# Substitutions in a minibinder designed against a bacterial DUF892 family protein

The target is a bacterial DUF892 family protein, or possibly one domain of it.

Target sequence: MHDRHREHGPEKSAEAVSGIVKLRKMAEHWISHNEEHARAYRLWASRAREAGCEEPGEILEEIASEIAEQNERFMKIIHIIDSADRAD

Starting binder sequence: SEASERRDRILARAVALLLDTLVETAALTGDEEEALGMVQEFQRELDASGDDSPMMRQIRRSTRSAIRRLRVLVREARRASGDSGGAAASQ

Predicted structure:
């Protein structure tokens, strides 16, 4: 009753690696999603300045900068995960 | 093995940092409900694995903490929009 795939190791071993791959895909998805948000905040900041709303414009720019910092953290976390996998 | 244990600690820490970053970013972008759903799905996968290793216990704890934080943020976002009872209730 054995599956006759390739002479690969247990499927559970592949599923554990798949879980980490899914987590990394989540992080990459959020990076892309956050870049869209940061872009939108910068556009809104520009529009606020054009309307003479200086303080809202500054706040929107600060939010965009905070999102960019969080994306740098996501990228560092992905590098940590990649380094741990590569060590094996 | 020691190499495997060190790898597991690094991965558990990376997951904790990722979840913290996700919660903070979701609050900035207003995506708290979407983030909550994704983290709850991740929790279901962790529970379905049946893995009781120290790494998995740490990851489940971090995931539970992130869900609690996201639920608070969702509730606060709804209060700010006036969803739960309206101004008449506060009057």
């Amino acid at each position: 009753m054995h599956d006759r795939h390739r002479e690969h190791g247990p499927e559970k071993s592949a599923e554990a690696v798949s879980g980490i791959v899914k987590l990394r895909k989540m992080a990459e998805h959020w990076i892309s999603h956050n870049e869209e948000h940061a872009r939108a905040y910068r556009l809104w900041a520009s529009r606020a300045r054009e309307a003479g709303c200086e303080e809202p414009g500054e706040i929107l720019e600060e939010i965009a900068s905070e999102i960019a910092e969080q994306n740098e953290r996501f990228m560092k976390i992905i590098h940590i995960i990649d380094s741990a996998d590569r060590a094996d | 093995s020691e190499a495997s244990e060190r790898r597991d600690r690094i991965l558990a820490r990376a997951v904790a940092l990722l979840l913290d970053t996700l919660v903070e970013t979701a609050a900035l972008t207003g995506d708290e409900e979407e983030a909550l759903g994704m983290v709850q799905e991740f929790q279901r996968e962790l529970d379905a694995s049946g893995d009781d290793s120290p790494m998995m216990r740490q990851i489940r704890r971090s995931t539970r903490s992130a869900i609690r934080r996201l639920r608070v943020l969702v509730r606060e976002a709804r209060r700010a929009s006036g969803d739960s009872g309206g101004a008449a209730a506060s009057q």

All structures and effects on binding described here come from computation, not from experiment.

## 1. Mutant L18I/E34Q/F42P

L18I/E34Q/F42P is predicted to bind about as tightly as the starting design. In binder helix 1, Leu18 lies against target Leu23, Ala27, Phe74 and Ile77, whereas the β-branched Ile18 reaches only Ala27 and Ile77. In helix 2, Gln34 meets target Trp30 where Glu34 only grazed His33, and Pro42 keeps the contact Phe42 made with target Leu23. New contacts, including binder Val39 with target Met26, may offset the losses. The substitutions are not kept.

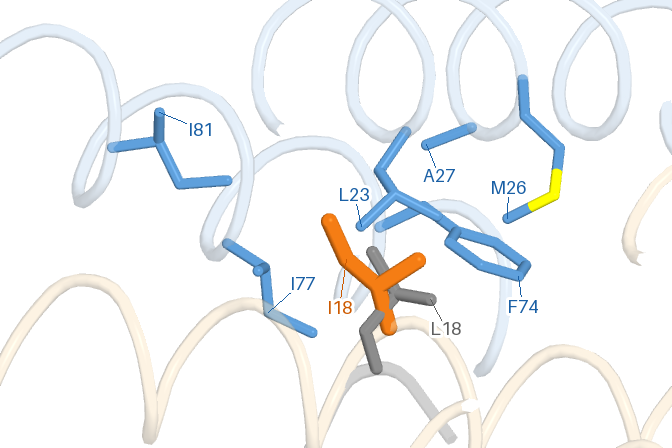
L18I near target Leu23, Ala27, Phe74 and Ile77, with the old side chain gray, the new one orange and target residues blue. The close-ups each come from a single predicted structure, whose polar contacts are dashed; some don't hold up in repeat predictions, and the text doesn't count them.

## 2. Mutant D31S

With D31S, the modelled interface deteriorates, and the starting design stays. Asp31, in binder helix 2, rests on target Trp30 and hydrogen-bonds to His33 and His37. The mutant cannot be placed reliably, so its contacts are unknown, but a short, neutral serine probably cannot replace the carboxylate as a partner for these histidines.

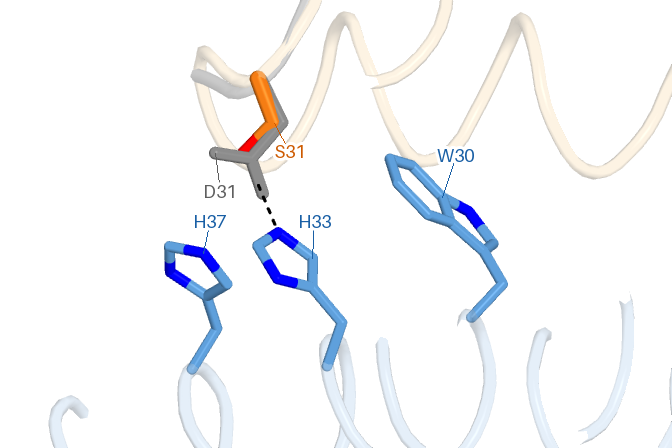
D31S with target Trp30, His33 and His37.

## 3. Mutant L22H

L22H is expected to be a weaker binder and is dropped. Leu22 of binder helix 1 touches the aromatic rings of target Trp30 and Phe74. No dependable model of the mutant complex emerges. A polar imidazole is plausibly a poor replacement for leucine in such hydrophobic surroundings.

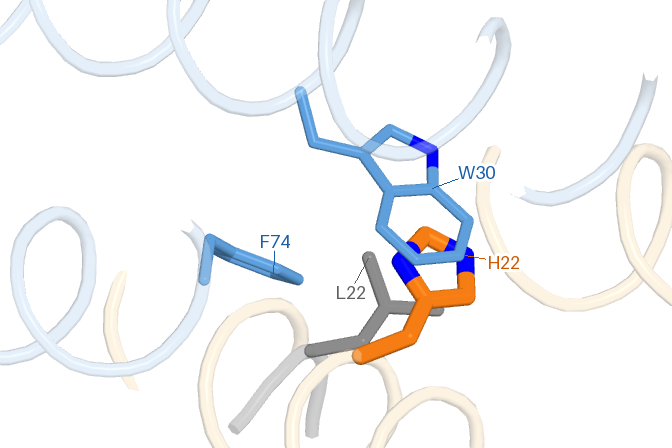
L22H with target Trp30 and Phe74.

## 4. Mutant E45R

E45R leaves predicted binding essentially unchanged and is not adopted. Glu45, in binder helix 2, forms a salt bridge with target Lys22. Arg45 still lies along that lysine but brings a like charge close to it, while binder Glu34 gains contact with target Trp30. Tolerance of a charge reversal suggests that the salt bridge contributes little.

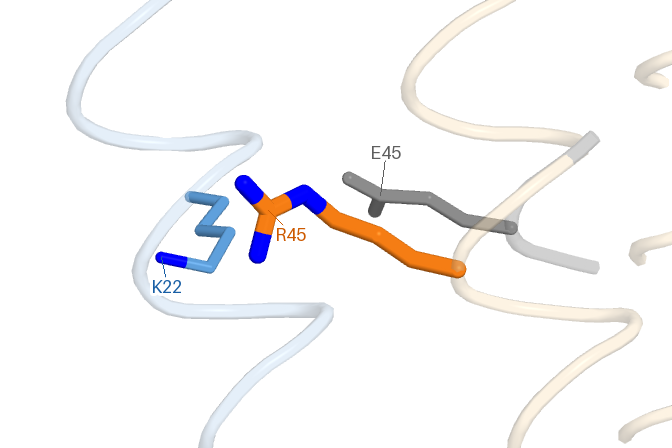
E45R with target Lys22.

## 5. Mutant T21Y

T21Y is predicted to bind more weakly, so threonine stays. Thr21 of binder helix 1 sits against target Gln70 and Phe74. The mutant's placement is uncertain, but a likely explanation is that the much larger tyrosine finds too little room between the helices.

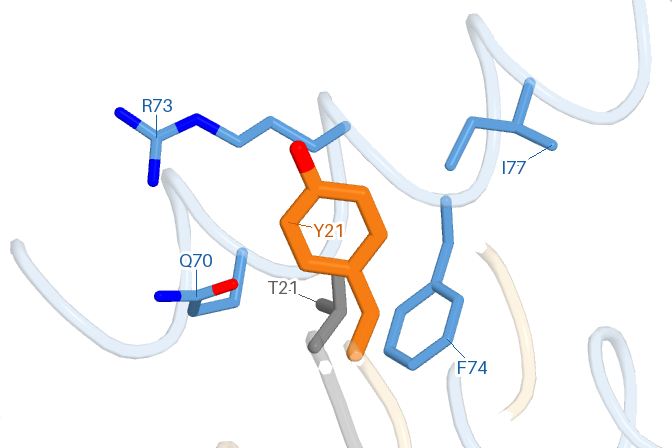
T21Y with target Gln70, Arg73, Phe74 and Ile77.

## 6. Mutant L18N

For L18N, the modelled interface neither improves nor deteriorates, although the binder shifts on the target. Asn18 gives up the leucine's contacts with target Leu23 and Ala27, retains Phe74 and Ile77, adds Arg73 and hydrogen-bonds to the Phe74 backbone. Binder Ala14 and Leu17 lose their partners, while Leu19 finds target Trp30. This rearrangement may be how a polar amide is accommodated on a hydrophobic patch. Leu18 is retained.

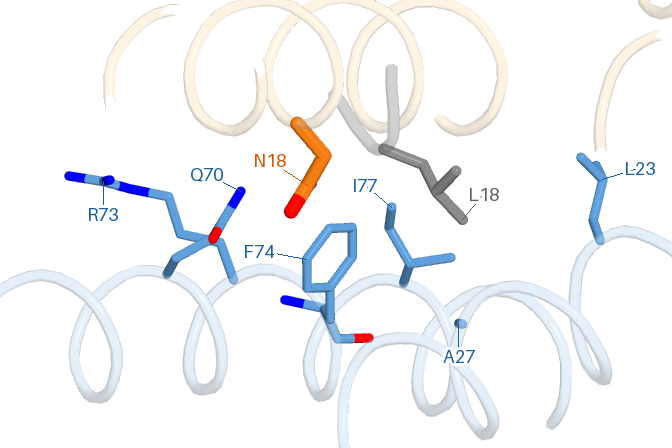
L18N with target Leu23, Ala27, Arg73, Phe74 and Ile77.

## 7. Mutant T25K/L28D/E45R

T25K/L28D/E45R is expected to be a much weaker binder and is discarded. In the starting design, binder Thr25 touches target Asn34, and binder Leu28 lies against target Glu66 and Ile67, with a backbone hydrogen bond to Tyr41. The mutant yields no trustworthy complex. Since E45R alone is tolerated, suspicion falls on the helix 1 substitutions: Lys25 may be too long, and Asp28 may be repelled by target Glu66. Their effects cannot be separated.

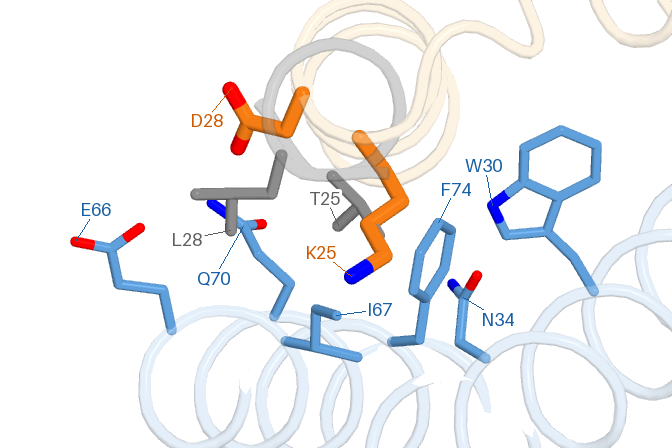
T25K and L28D with target Trp30, Asn34, Glu66, Ile67, Gln70 and Phe74.

## 8. Mutant L11Y

L11Y makes no appreciable difference to predicted binding and is not carried forward. Leu11 of binder helix 1 contacts target Ile81. Tyr11 keeps that contact, extends to Ile20 and Ala84, and hydrogen-bonds to Asp85. There is evidently room for a ring, but the added contacts bring no net benefit.

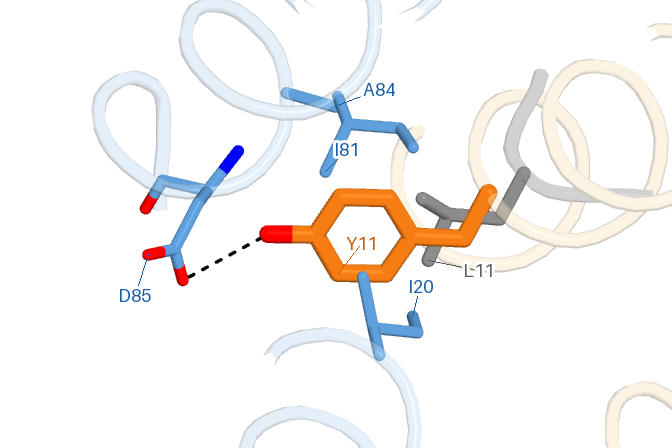
L11Y with target Ile20, Ile81, Ala84 and Asp85.

## 9. Mutant E45L

E45L is expected to bind about as well as the starting design, which remains the best design so far. The uncharged Leu45 cannot form a salt bridge and only brushes target Lys22. As with arginine, the result suggests that this ion pair is dispensable in the starting design.

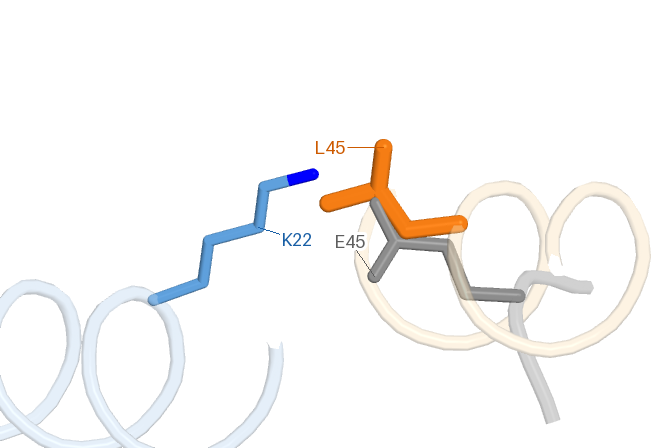
E45L with target Lys22.

## 10. Mutant L17I

The modelled interface holds steady with L17I, and the substitution is not kept. Leucine and isoleucine at this position in binder helix 1 both rest on target Ile77, as suits hydrophobic side chains of equal size. Binder Thr21 also gains a hydrogen bond to target Arg73, without apparent advantage.

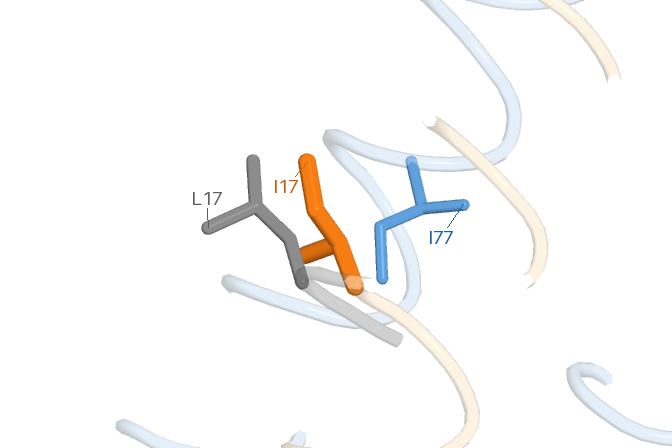
L17I with target Ile77.

## 11. Mutant F42M

F42M is predicted to bind neither more tightly nor more weakly, so Phe42 stays. The flexible Met42 in binder helix 2 meets target Leu23 just as the phenylalanine does. This hydrophobic contact apparently does not require an aromatic ring.

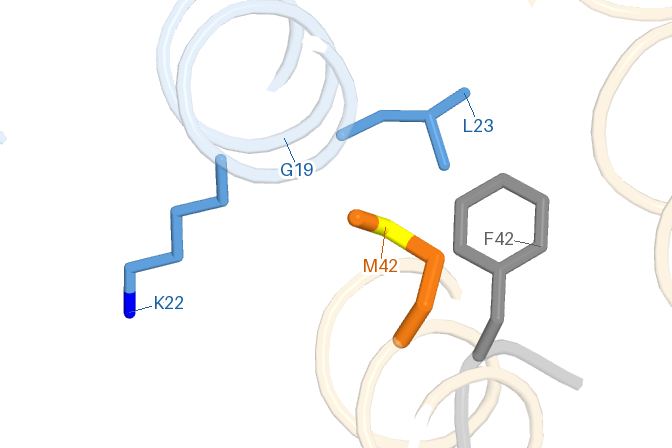
F42M with target Gly19, Lys22 and Leu23.

## 12. Mutant M55L

M55L is predicted to bind much more tightly and becomes the best design so far. Met55, in binder helix 3, has no consistent contact with the target, whereas Leu55 touches target Ala16. Elsewhere, binder Leu19, Thr25 and Phe42 gain contacts with target Leu23, Phe74 and Gly19, respectively. The small contact with Ala16 hardly explains so large a gain. The less flexible leucine may instead help seat the binder's helices against the target.

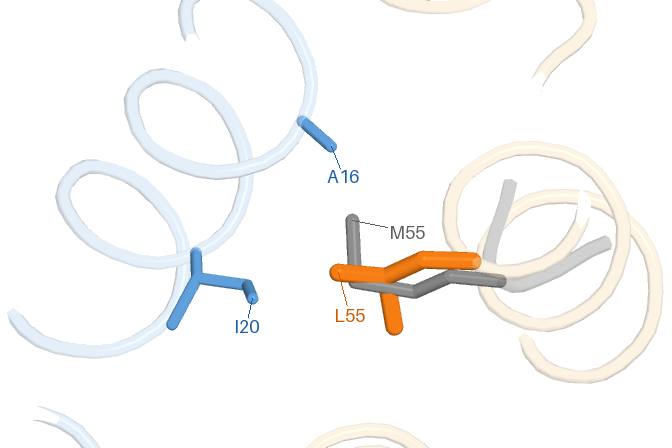
M55L with target Ala16 and Ile20, the old binder superimposed on the new pose.

## 13. Mutant L28Y

With L28Y, the modelled interface deteriorates sharply relative to the M55L design, and Leu28 is retained. The leucine touches target Glu66 and Ile67, but Tyr28 keeps only Glu66. Binder Leu19, Leu55 and Ile59 also lose their contacts with target Leu23, Ala16 and Ile20. Despite a few gains elsewhere, the bulky ring seems to fit poorly beside Ile67 and to disturb distant parts of the interface.

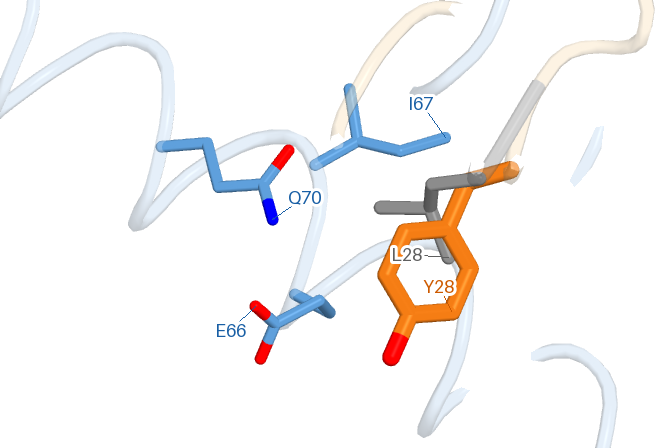
L28Y with target Glu66, Ile67 and Gln70.

## 14. Mutant R7H/T21M/E45D

R7H/T21M/E45D is expected to be a far weaker binder and is set aside. In the best design so far, binder Arg7 touches target Ala84, binder Thr21 meets target Phe74 and hydrogen-bonds to Arg73, and binder Glu45 pairs with target Lys22. The mutant's position on the target is unresolved. Methionine lacks the threonine hydroxyl and may crowd position 21, as proposed for tyrosine, but the shorter His7 and Asp45 could also contribute.

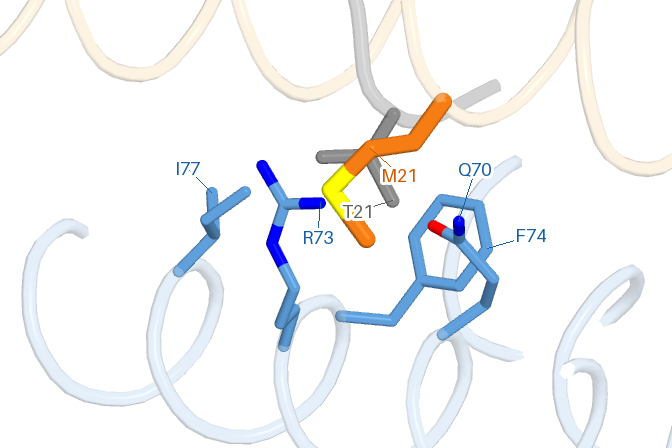
T21M with target Gln70, Arg73, Phe74 and Ile77.

## 15. Mutant F42Y

The modelled interface improves with F42Y, which joins M55L in the best design so far. In this background, binder Phe42 contacts target Gly19, Leu23 and Met26. Tyr42 keeps these, adds Lys22 and hydrogen-bonds to the backbone of Gly19, although binder Thr25 loses target Phe74. Glycine leaves its backbone accessible, and the added hydroxyl probably exploits this while the ring preserves the hydrophobic contacts.

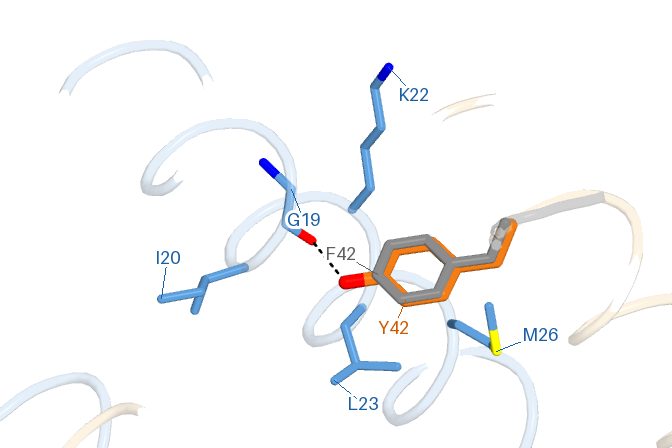
F42Y with target Gly19, Lys22, Leu23 and Met26.

## 16. Mutant S4A/V15A/T25S

S4A/V15A/T25S is predicted to bind more tightly, and all its substitutions, which lie in binder helix 1, are carried forward. Position 4 makes no lasting target contact as either residue, and Ala15 only skims target Leu23, which Val15 touched. Thr25 contacted target Gln70, whereas Ser25 meets both Gln70 and Phe74 and hydrogen-bonds to Trp30 and Asn34. Some contacts lapse elsewhere, including binder Leu11 with target Ile20. Removing the threonine methyl may position the hydroxyl better, but no mutant isolates this effect.

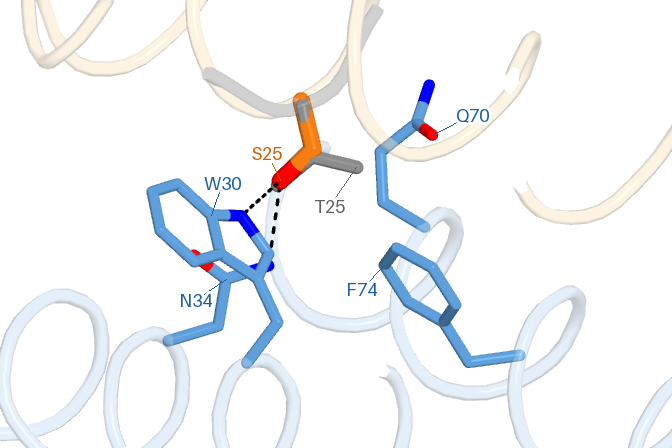
T25S with target Trp30, Asn34, Gln70 and Phe74.

## 17. Mutant S25Q/E45D/L55M

S25Q/E45D/L55M is predicted to bind much more weakly than the best design so far and is not kept. Binder Gln25 touches target Trp30, Asn34, Gln70 and Phe74 but loses the serine's hydrogen bonds. Asp45 preserves the salt bridge with target Lys22. Met55 grazes target Ala16 and Ile20, while Leu55 has no stable target contact in this background. The lost hydrogen bonds and the reversal of M55L are both plausible causes, though neither is tested separately here.

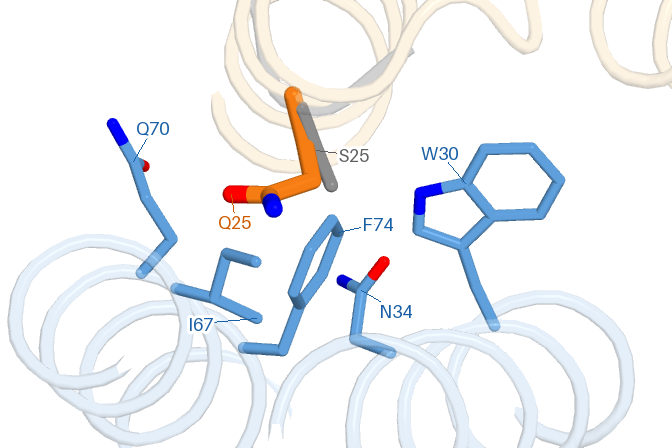
S25Q with target Trp30, Asn34, Gln70 and Phe74.

## 18. Mutant A26R

A26R is expected to be a much weaker binder, so alanine stays. Ala26 of binder helix 1 sits against target Trp30, which Arg26 scarcely reaches despite its length. A methyl group probably fits closely beside the indole, where a long, charged side chain must turn away.

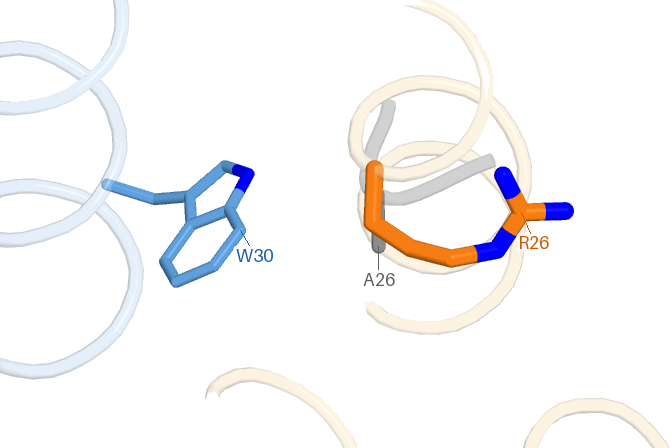
A26R with target Trp30.

## The final design and what the target favors

The best design overall is that of mutant 16, carrying S4A/V15A/T25S/F42Y/M55L. It is predicted to bind much more tightly than the starting design, and its interface is modelled with confidence.

Final binder sequence: SEAAERRDRILARAAALLLDTLVESAALTGDEEEALGMVQEYQRELDASGDDSPLMRQIRRSTRSAIRRLRVLVREARRASGDSGGAAASQ

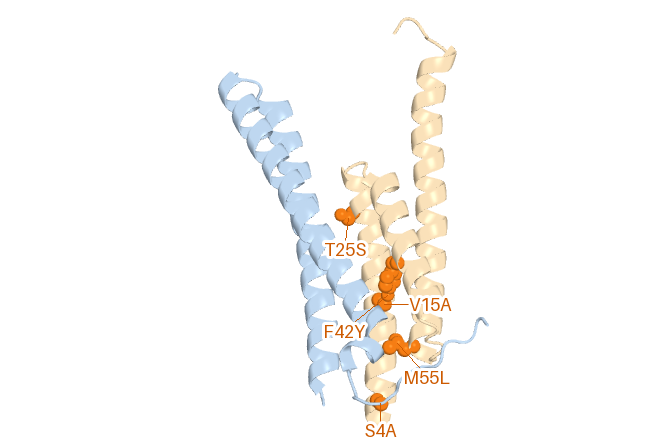
The whole final complex, with the target pale blue, the binder pale orange and side chains that differ from the start as orange spheres.

The predictions favor a hydrophobic face on binder helices 1 and 2, covering target Leu23, Met26, Trp30, Phe74, Ile77 and Ile81. Binder Leu22 and Ala26 suit the surface around Trp30, and Leu28 suits Ile67. Small hydroxyl-bearing residues appear to fit positions 21 and 25, although Ser25 improves the prediction only in combination. Binder Asp31 is favored opposite target His33 and His37, and Tyr42 where it can bond to the backbone of target Gly19. Leucine is strongly preferred to methionine at binder position 55, possibly for indirect reasons.

Binder positions 11, 17, 18 and 45 tolerate the single substitutions tried in the starting design, so neither extra contacts nor a salt bridge guarantee tighter predicted binding. The models argue against tyrosine at binder positions 21 and 28, histidine at 22, arginine at 26 and serine at 31 and, less certainly, against long side chains at 25.